# An antibody Fv against copper resistance protein C

Target, copper resistance protein C from unclassified Methylothermaceae: MRKSLLTGVLILFSQAVWSHAILVEAEPGDNQHLAKPPKQIKLRFDAAIGKRYLALAVIDKDRHRVDAGDASRDFLDPSIVTATLASPLRPGEYLVRYRVQSADGHIVTGRYRFIVGEQP

Starting Fv, with VH and VL each numbered sequentially: VH: QVQLQESGPGLVKPSETLSVTCTVSGGSISDDNYQWGWIRQPPGKGLEWIGSIEDYVFIEYNPSLKSRVTISVDTSKNQFSLKLSSVTAADTAVYYCARGRRIPHPDYPNSYDYVIDHWGQGTLVTVSS VL: DIQMTQSPSTLSASVGDSVTITCRASQSISNNLAWYQQKPGKAPKLLIYKASNLESGVPSRFSGSGSGTEFTLTISSLQPDDFATYYCQQRASFPPTFGQGTKLEIK

Backbone model:
């Protein structure tokens, strides 16, 4: 009887999260300044990502693509996308651009920047 | 005011490669607020999205065409191009290049959509022996 | 793929009339729908984006509404320049798809 989860209040609580895939964590993070170049890009979404229509690119300030073109869902956690970098990143600013399909079939497109650089 | 102009051979033989180039003026193909794409319209019929490119290297293709389509960019000429291989009569269409304007999502600032805000005039490409 | 179905296929009207064109999506596209106008021999022109936002330079007699699966384009007080073919497009799901078009003819 103390199961407030059986009331309409529980239903109202569940409305806080819809099936749209929202980026909730990134390594490197948005606007993060890294002393050393990362070995990969890792994105976590708030929901599972479809395998189709998955795309991720990392672009340096000279407009060269520097990721390996291998973006994929994590085998164990379908809310995680990883991609490796083609070579160690030189100091500079980088754009991460991604496109994923959320569970409701909608395309979620986004981008962010991070900085690799040491200060002399 | 941006202008887009398609150019290329208007006649292509079956099984060969269709090629169209879009020249951009009054704007830069390197402007990261935009994506650049191709749409076609068979005579008297509706519109079909072919593919797009953004951030110079991020390319997306319609799955129905992706085995035959290539989109490329030449930033030094402010141009982007379409190639469609192994054509048949079904590929006869007016080919349009297009610019998509980025529209940021109001609640999730890293997310965005695109809308086509400019089209080229289109060029008819006929596939015939 | 998301199928976009427009109705009617052809619409006849007189200058000064108000008309409504409908676009239906085979599944929800939220509000991620655009309307284009295409005159014979010309490229399409953007009218409305995100279902209801009027593109700059487009006359205010054009309006869009709807969300989910049902969308409308309304043209009030038709002008001679408004007789054209109208297309809706969704970009909520990949690939982007267009409706088959509605031809608006002068009566």
């Amino acid at each position: 009887m103390r199961k407030s989860l059986l009331t309409g209040v529980l239903i109202l609580f569940s409305q806080a999260v819809w099936s749209h895939a929202i980026l909730v964590e990134a390594e490197p993070g948005d606007n993060q300044h890294l002393a050393k170049p990362p070995k990969q890009i890792k994105l976590r979404f708030d929901a599972a990502i479809g395998k189709r229509y998955l795309a991720l690119a990392v672009i340096d300030k000279d407009r060269h693509r520097v990721d390996a073109g291998d973006a994929s869902r994590d085998f164990l956690d379908p809310s995680i996308v990883t991609a490796t970098l083609a070579s160690p990143l030189r100091p500079g600013e980088y754009l991460v651009r991604y496109r994923v399909q959320s569970a409701d079939g909608h395309i979620v497109t986004g981008r962010y920047r991070f900085i690799v650089g040491e200060q002399p | 005011q941006v202008q887009l102009q398609e150019s290329g051979p208007g006649l292509v033989k079956p099984s060969e490669t269709l090629s169209v180039t879009c020249t951009v003026s009054g704007g830069s193909i390197s402007d990261d607020n935009y994506q650049w794409g191709w749409i076609r319209q068979p005579p008297g019929k509706g519109l079909e999205w072919i593919g797009s490119i953004e951030d110079y290297v991020f390319i997306e293709y319609n799955p129905s065409l992706k085995s035959r389509v290539t989109i490329s960019v030449d930033t030094s000429k402010n141009q982007f191009s379409l190639k469609l291989s192994s054509v048949t009569a079904a590929d006869t269409a007016v080919y349009y290049c297009a610019r998509g304007r980025r529209i940021p999502h109001p609640d999730y600032p890293n997310s965005y959509d695109y809308v086509i805000d400019h089209w080229g005039q289109g060029t008819l490409v006929t596939v015939s022996s | 793929d998301i199928q976009m179905t427009q109705s009617p296929s052809t619409l006849s009207a007189s200058v000064g009339d108000s008309v409504t064109i409908t676009c239906r999506a085979s599944q929800s596209i939220s509000n991620n729908l655009a309307w284009y106008q295409q005159k014979p021999g010309k490229a399409p022109k953007l009218l409305i984006y995100k279902a209801s936002n009027l593109e700059s330079g487009v006359p205010s007699r054009f309006s869009g509404s709807g969300s989910g699966t049902e969308f409308t384009l309304t043209i009030s007080s038709l002008q001679p320049d408004d007789f054209a073919t109208y297309y809706c497009q969704q970009r909520a799901s990949f690939p982007p798809t267009f409706g088959q078009g509605t031809k608006l003819e002068i009566k």

All structures and binding effects described here are computed, and confirming them would take experiments.

## Round 1: VH Asp55Ser, Phe58Tyr, Glu60Asn and VL Ala92Leu

With these four changes, predicted affinity falls steeply, and the starting Fv remains the template, the best design so far. In that template's CDR-H2, VH Asp55 rests against target Ile59, VH Phe58 covers target Ala55, Leu56, Arg97 and Arg99, and VH Glu60 forms a salt bridge with Arg99. VL Ala92 lies against target His106. Removing two acids near arginines may be costly, but the variant cannot be placed reliably on the target, so the cause is uncertain.

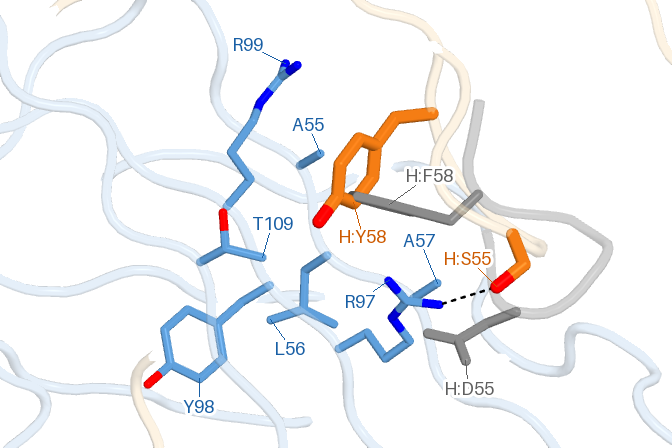
VH Phe58Tyr and Asp55Ser near target Ala55, Arg97 and Arg99, with old side chains gray, new ones orange and target residues blue. Dashes in these pictures mark polar contacts in a single prediction; the description keeps to bonds found in a majority of the models.

## Round 2: VH Phe58Gln and VL Ile29Val, Ser30Leu, Ser93His

Predicted affinity rises, and all four changes enter the template. VL Leu30 in CDR-L1 settles against target His106, which serine only grazed. VL His93 in CDR-L3 keeps the hydrogen bond to the target Gly105 backbone and adds one to His106, while VL Val29 stays peripheral. VH Gln58 retains only the Arg97 contact from phenylalanine's broad footprint. Better enclosure of His106 plausibly outweighs that loss, although no change is tested alone.

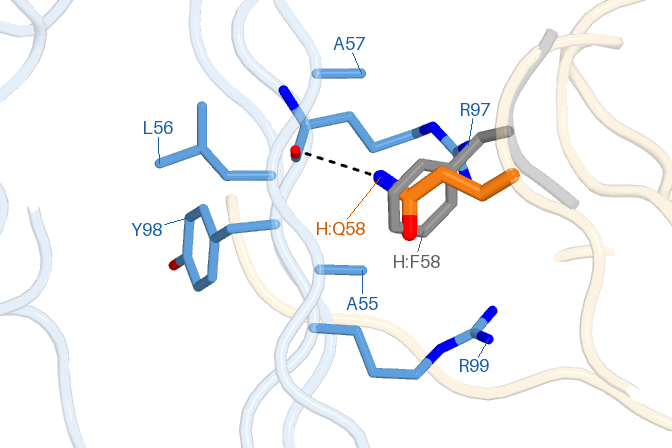
VH Phe58Gln beside target Ala55, Leu56, Arg97 and Arg99.

## Round 3: VH Tyr108His

VH Tyr108His leaves predicted affinity about level, so the template keeps tyrosine. Either ring at this CDR-H3 position lies against target Ile22, suggesting that the contact needs a flat surface more than the tyrosine hydroxyl.

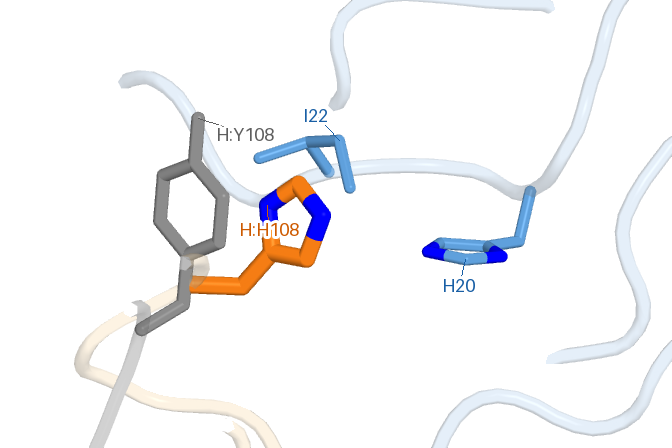
VH Tyr108His with target His20 and Ile22.

## Round 4: VH Ser111Glu

VH Ser111Glu is computed to be favorable and is carried forward. Serine at this CDR-H3 position only brushes target Tyr98, Thr109 and Gly110. The longer glutamate hydrogen-bonds to target His20 and lies along Val108, which probably explains the gain. Elsewhere, target Arg97 exchanges its contact with VH Gln58 for a salt bridge with VH Asp32.

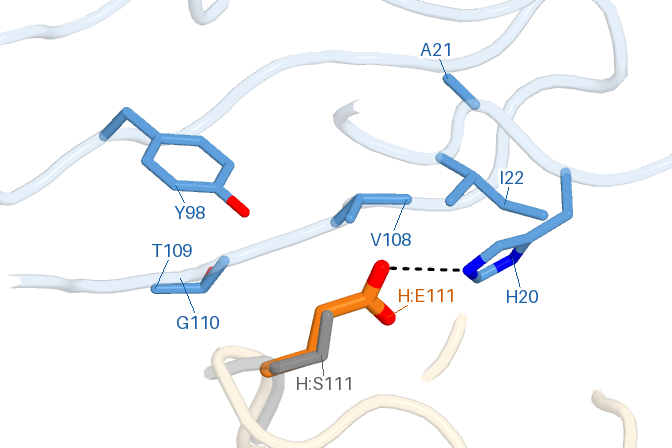
VH Ser111Glu among target His20, Tyr98, Val108 and Thr109.

## Round 5: VH Arg102Thr

The computed effect of VH Arg102Thr is neutral, and the template stands. The CDR-H3 arginine presses against target Arg111 despite their shared positive charge. Threonine removes the repulsion along with most of the contact, and VH Asn33 picks up a hydrogen bond to Arg111. These effects may roughly cancel.

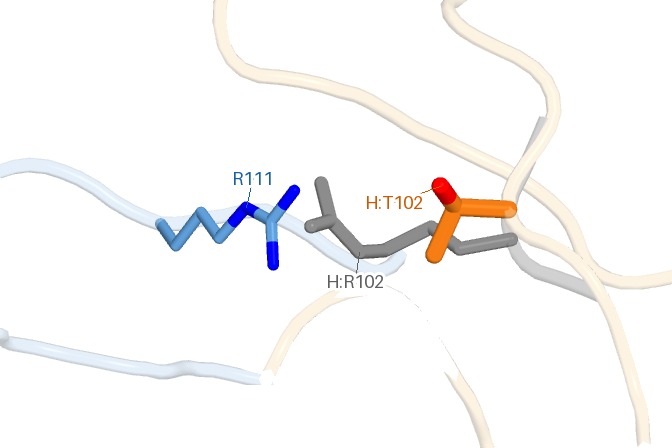
VH Arg102Thr opposite target Arg111.

## Round 6: VH Asp55Asn, Tyr108Phe, Asn110Tyr

This combination is computed to be strongly unfavorable and is dropped. In the template, VH Asp55 touches target Arg97, VH Tyr108 covers target His20 and Ile22, and VH Asn110 in CDR-H3 hydrogen-bonds to target Asp30 and the Arg111 backbone. A bulky tyrosine might not fit that compact polar network. The variant yields no dependable binding geometry, however, so the three effects cannot be separated.

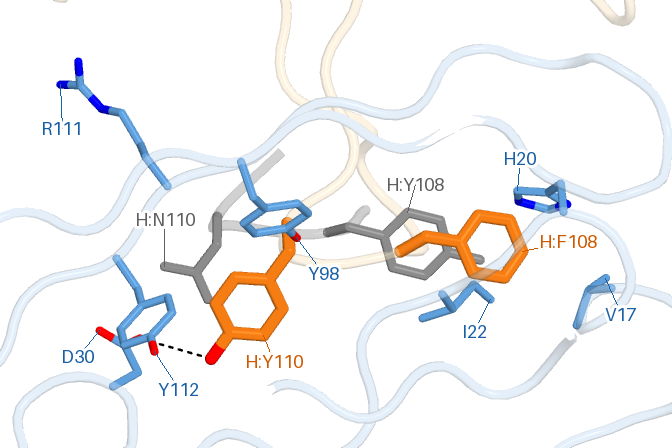
VH Asn110Tyr and Tyr108Phe with target His20, Ile22, Asp30 and Arg111.

## Round 7: VH Asp31Ser

Predicted affinity hardly moves with VH Asp31Ser, and aspartate stays. Both side chains in CDR-H1 merely skim target Arg63, so this charge appears to contribute little. Target Arg97 switches its salt bridge from VH Asp32 to VH Glu54, remaining paired with an acid.

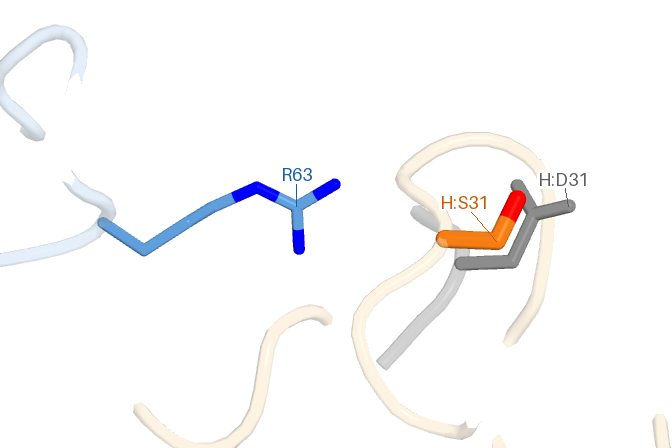
VH Asp31Ser near target Arg63.

## Round 8: VH Ser30Leu, Tyr108His, Asn110Asp, Tyr112Ala

Predicted affinity falls sharply, leaving the template as it was. VH Asp110 puts a negative charge beside target Asp30, where asparagine offered a hydrogen bond. VH Ala112 keeps its backbone bond to target Thr109 but loses the ring that covered Thr109, Gly110 and Arg111. These two CDR-H3 changes are the likeliest causes, since VH Leu30 preserves a backbone bond to target Arg63 and VH Tyr108His alone is neutral in round 3.

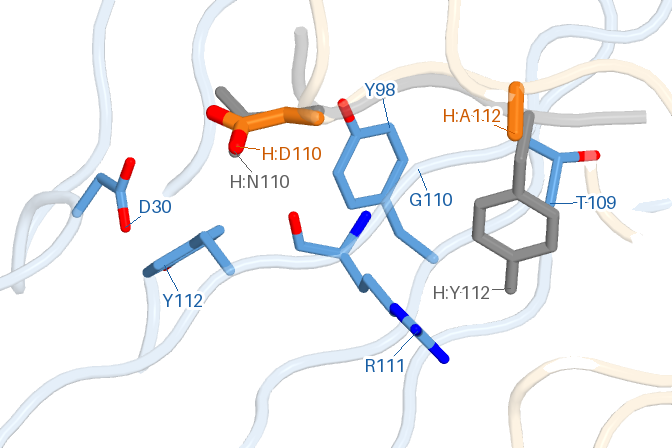
VH Asn110Asp and Tyr112Ala with target Asp30, Thr109, Gly110 and Arg111.

## Round 9: VH Asp32Leu, Tyr56Arg, Arg102Ile and VL Leu30Asp

Together these changes are computed to be neutral, and none is kept. VH Leu32 gives up salt bridges to target Arg97 and Arg111, while VH Ile102 sheds the repulsion and most of the contact with Arg111. VH Arg56 reaches the backbone of target Arg63. VL Asp30 touches target Trp18 and hydrogen-bonds to His106, which loses its bond to VL His93. With VH Glu54 taking over at target Arg97, gains seem to balance losses.

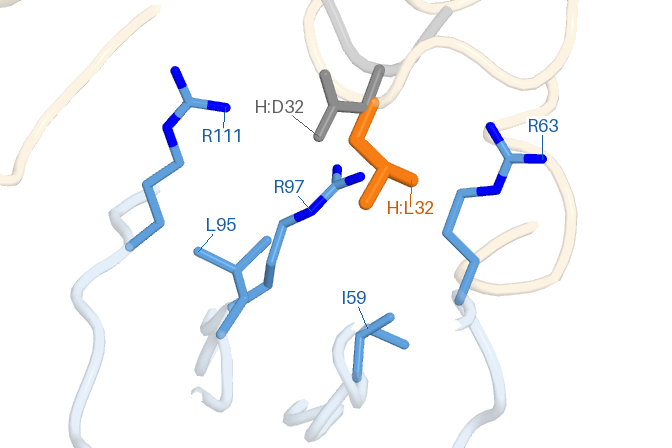
VH Asp32Leu among target Ile59, Arg63, Leu95, Arg97 and Arg111.

## Round 10: VH Asp55Glu and VL Leu30Tyr, Ala92Gly

Predicted affinity holds steady, and the template is retained. VL Tyr30 still lies against target His106 and adds hydrogen bonds to Ser19 and Asp104. Possibly offsetting this, His106 loses its bonds to VL Ser28 and His93, though it gains one to VL Asn32, and VH Glu55 draws away from target Arg97. VL Gly92 preserves the backbone bond to target Ile107, which needs no side chain.

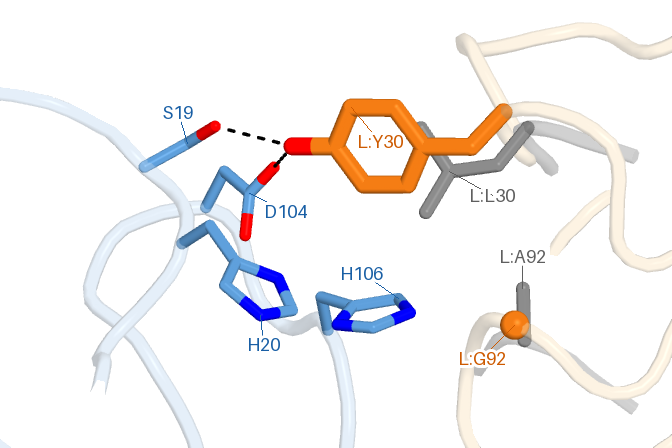
VL Leu30Tyr and Ala92Gly near target Ser19, Asp104 and His106.

## Round 11: VH Gln58Ile, Asp107Tyr and VL His93Ser

This combination is computed to be favorable and becomes the template. Where VH Gln58 touched target Ala55, isoleucine fits against Ala57 and Arg97, suiting a surface that offers a methyl group and an arginine's aliphatic stem. Nearby, VH Glu54 pairs with target Arg97, and VH Asp55 meets target Ile59 and pairs with Arg63.

VL Ser93 trades histidine's contacts with target Gly105 and His106 for a hydrogen bond to the Gly105 backbone. Neither residue at VH 107 makes lasting contact with the target. A better-seated CDR-H2 is a reasonable explanation, but the credit cannot be assigned to one change.

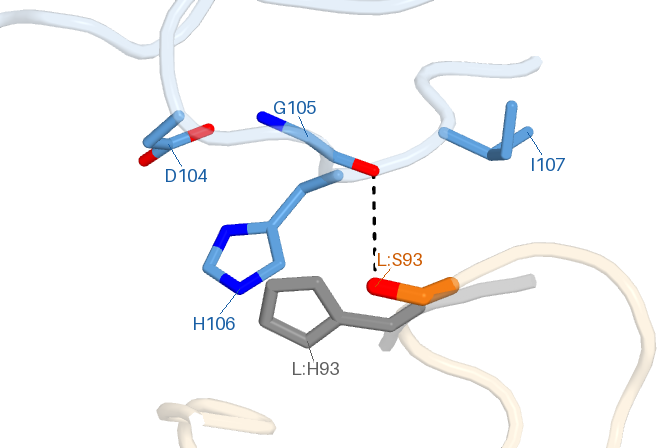
VL His93Ser beside target Asp104, Gly105, His106 and Ile107.

## Round 12: VH Tyr114Arg

With VH Tyr114Arg, predicted affinity falls, so tyrosine stays. The CDR-H3 tyrosine makes only glancing contact with target Arg111, whereas arginine brings a positive charge close to target Arg97. Repulsion within this basic patch is the probable cost.

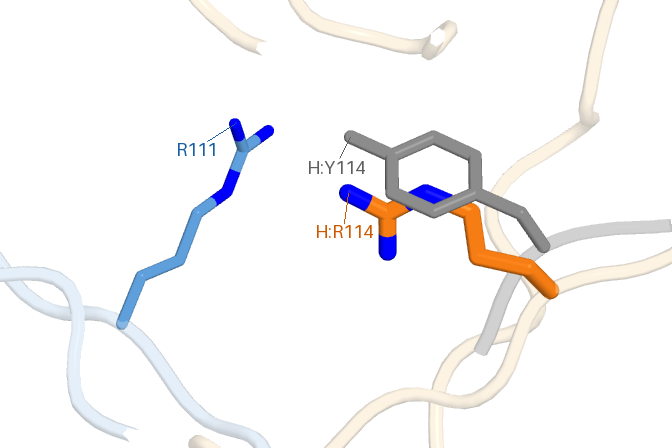
VH Tyr114Arg with target Arg111.

## Round 13: VL Ala92Leu

VL Ala92Leu is computed to be unfavorable and is not adopted. Leucine keeps alanine's backbone bond to target Ile107 and adds contact with His106, so the contacts alone do not explain the result. Crowding beside the paired backbones is one possibility, consistent with the tolerance of glycine in round 10 and the presence of leucine in round 1.

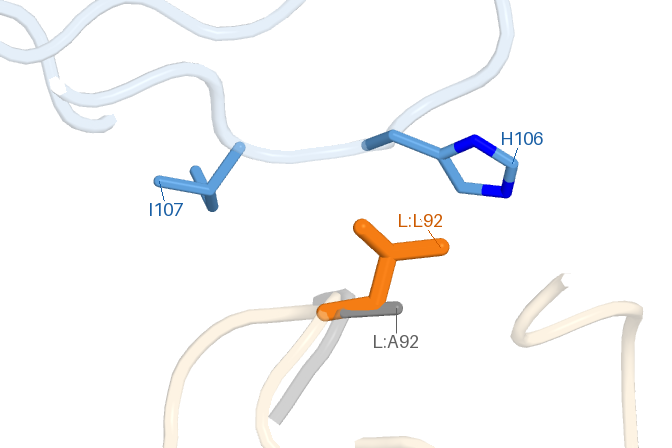
VL Ala92Leu beside target His106 and Ile107.

## Round 14: VH Tyr56Asp, Ile58Gln and VL Gln27Arg

Predicted affinity falls with these three changes, and the template is unaltered. VH Asp56 replaces tyrosine's packing against target Arg63 with a salt bridge. VH Gln58 loses isoleucine's close fit to target Ala57 and Arg97, and VL 27 stays at the fringe near target Asp104. VH Asp55 and Glu60 also lose salt bridges to target Arg111 and Arg97, respectively. A loosened CDR-H2 may outweigh the new polar contacts.

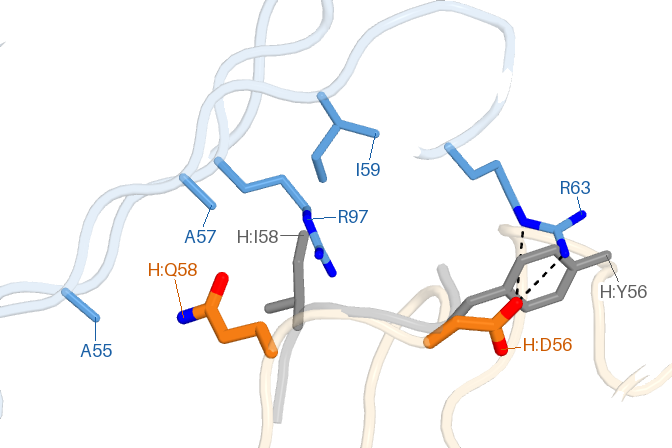
VH Ile58Gln and Tyr56Asp with target Ala57, Ile59, Arg63 and Arg97.

## Round 15: VH Asp32Ile, Glu60Leu, Tyr108Gly

The three changes are computed to be highly unfavorable and are discarded. VH Ile32 gains packing against target Leu95 and Arg111. However, VH Leu60, though still touching target Arg99, cannot form glutamate's salt bridges with Arg97 and Arg99. VH Gly108 removes the ring covering target His20 and Ile22, and VH Glu111 loses its bond to His20. Damage at either site or both probably overwhelms the added packing.

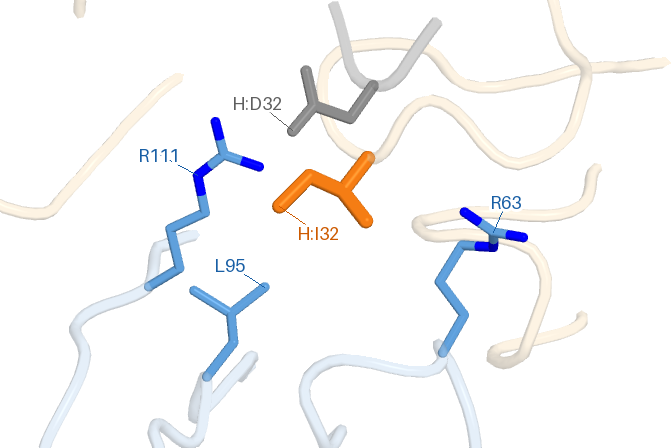
VH Asp32Ile near target Arg63, Leu95 and Arg111.

## The final design and what the target favors

The best design overall is the template from round 11: VH: QVQLQESGPGLVKPSETLSVTCTVSGGSISDDNYQWGWIRQPPGKGLEWIGSIEDYVIIEYNPSLKSRVTISVDTSKNQFSLKLSSVTAADTAVYYCARGRRIPHPYYPNEYDYVIDHWGQGTLVTVSS VL: DIQMTQSPSTLSASVGDSVTITCRASQSVLNNLAWYQQKPGKAPKLLIYKASNLESGVPSRFSGSGSGTEFTLTISSLQPDDFATYYCQQRASFPPTFGQGTKLEIK

It carries VH Phe58Ile, Asp107Tyr and Ser111Glu, with VL Ile29Val and Ser30Leu. Its predicted affinity is far above that of the starting Fv, and its interface is modelled with confidence.

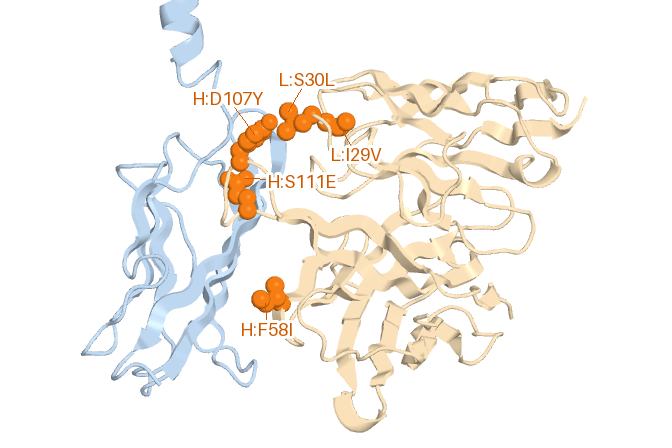
The final complex, with the target pale blue, the binder pale orange and side chains that differ from the start as orange spheres.

The predictions favor a CDR-H3 that pairs its backbone with target Thr109 and Arg111. Around that pairing they prefer a ring at VH 108, a compact neutral amide at VH 110, glutamate at VH 111 to reach target His20, and tyrosine at VH 112. Glutamate's benefit is isolated by a single change, whereas the preferences at VH 110 and 112 are inferred from combinations.

In CDR-H2, the favored pattern, also drawn from combined changes, sets acids at VH 54, 55 and 60 against the target's arginines and a branched hydrophobic residue at VH 58. Around target His106, it uses leucine at VL 30, a small residue at VL 92 and a hydrogen-bonding side chain at VL 93. VH 31 and 102 appear permissive.

The predictions disfavor an acid facing target Asp30, added positive charge near target Arg97, leucine's bulk at VL 92, and combinations that strip away the rings at VH 108 or 112 or the charge at VH 60.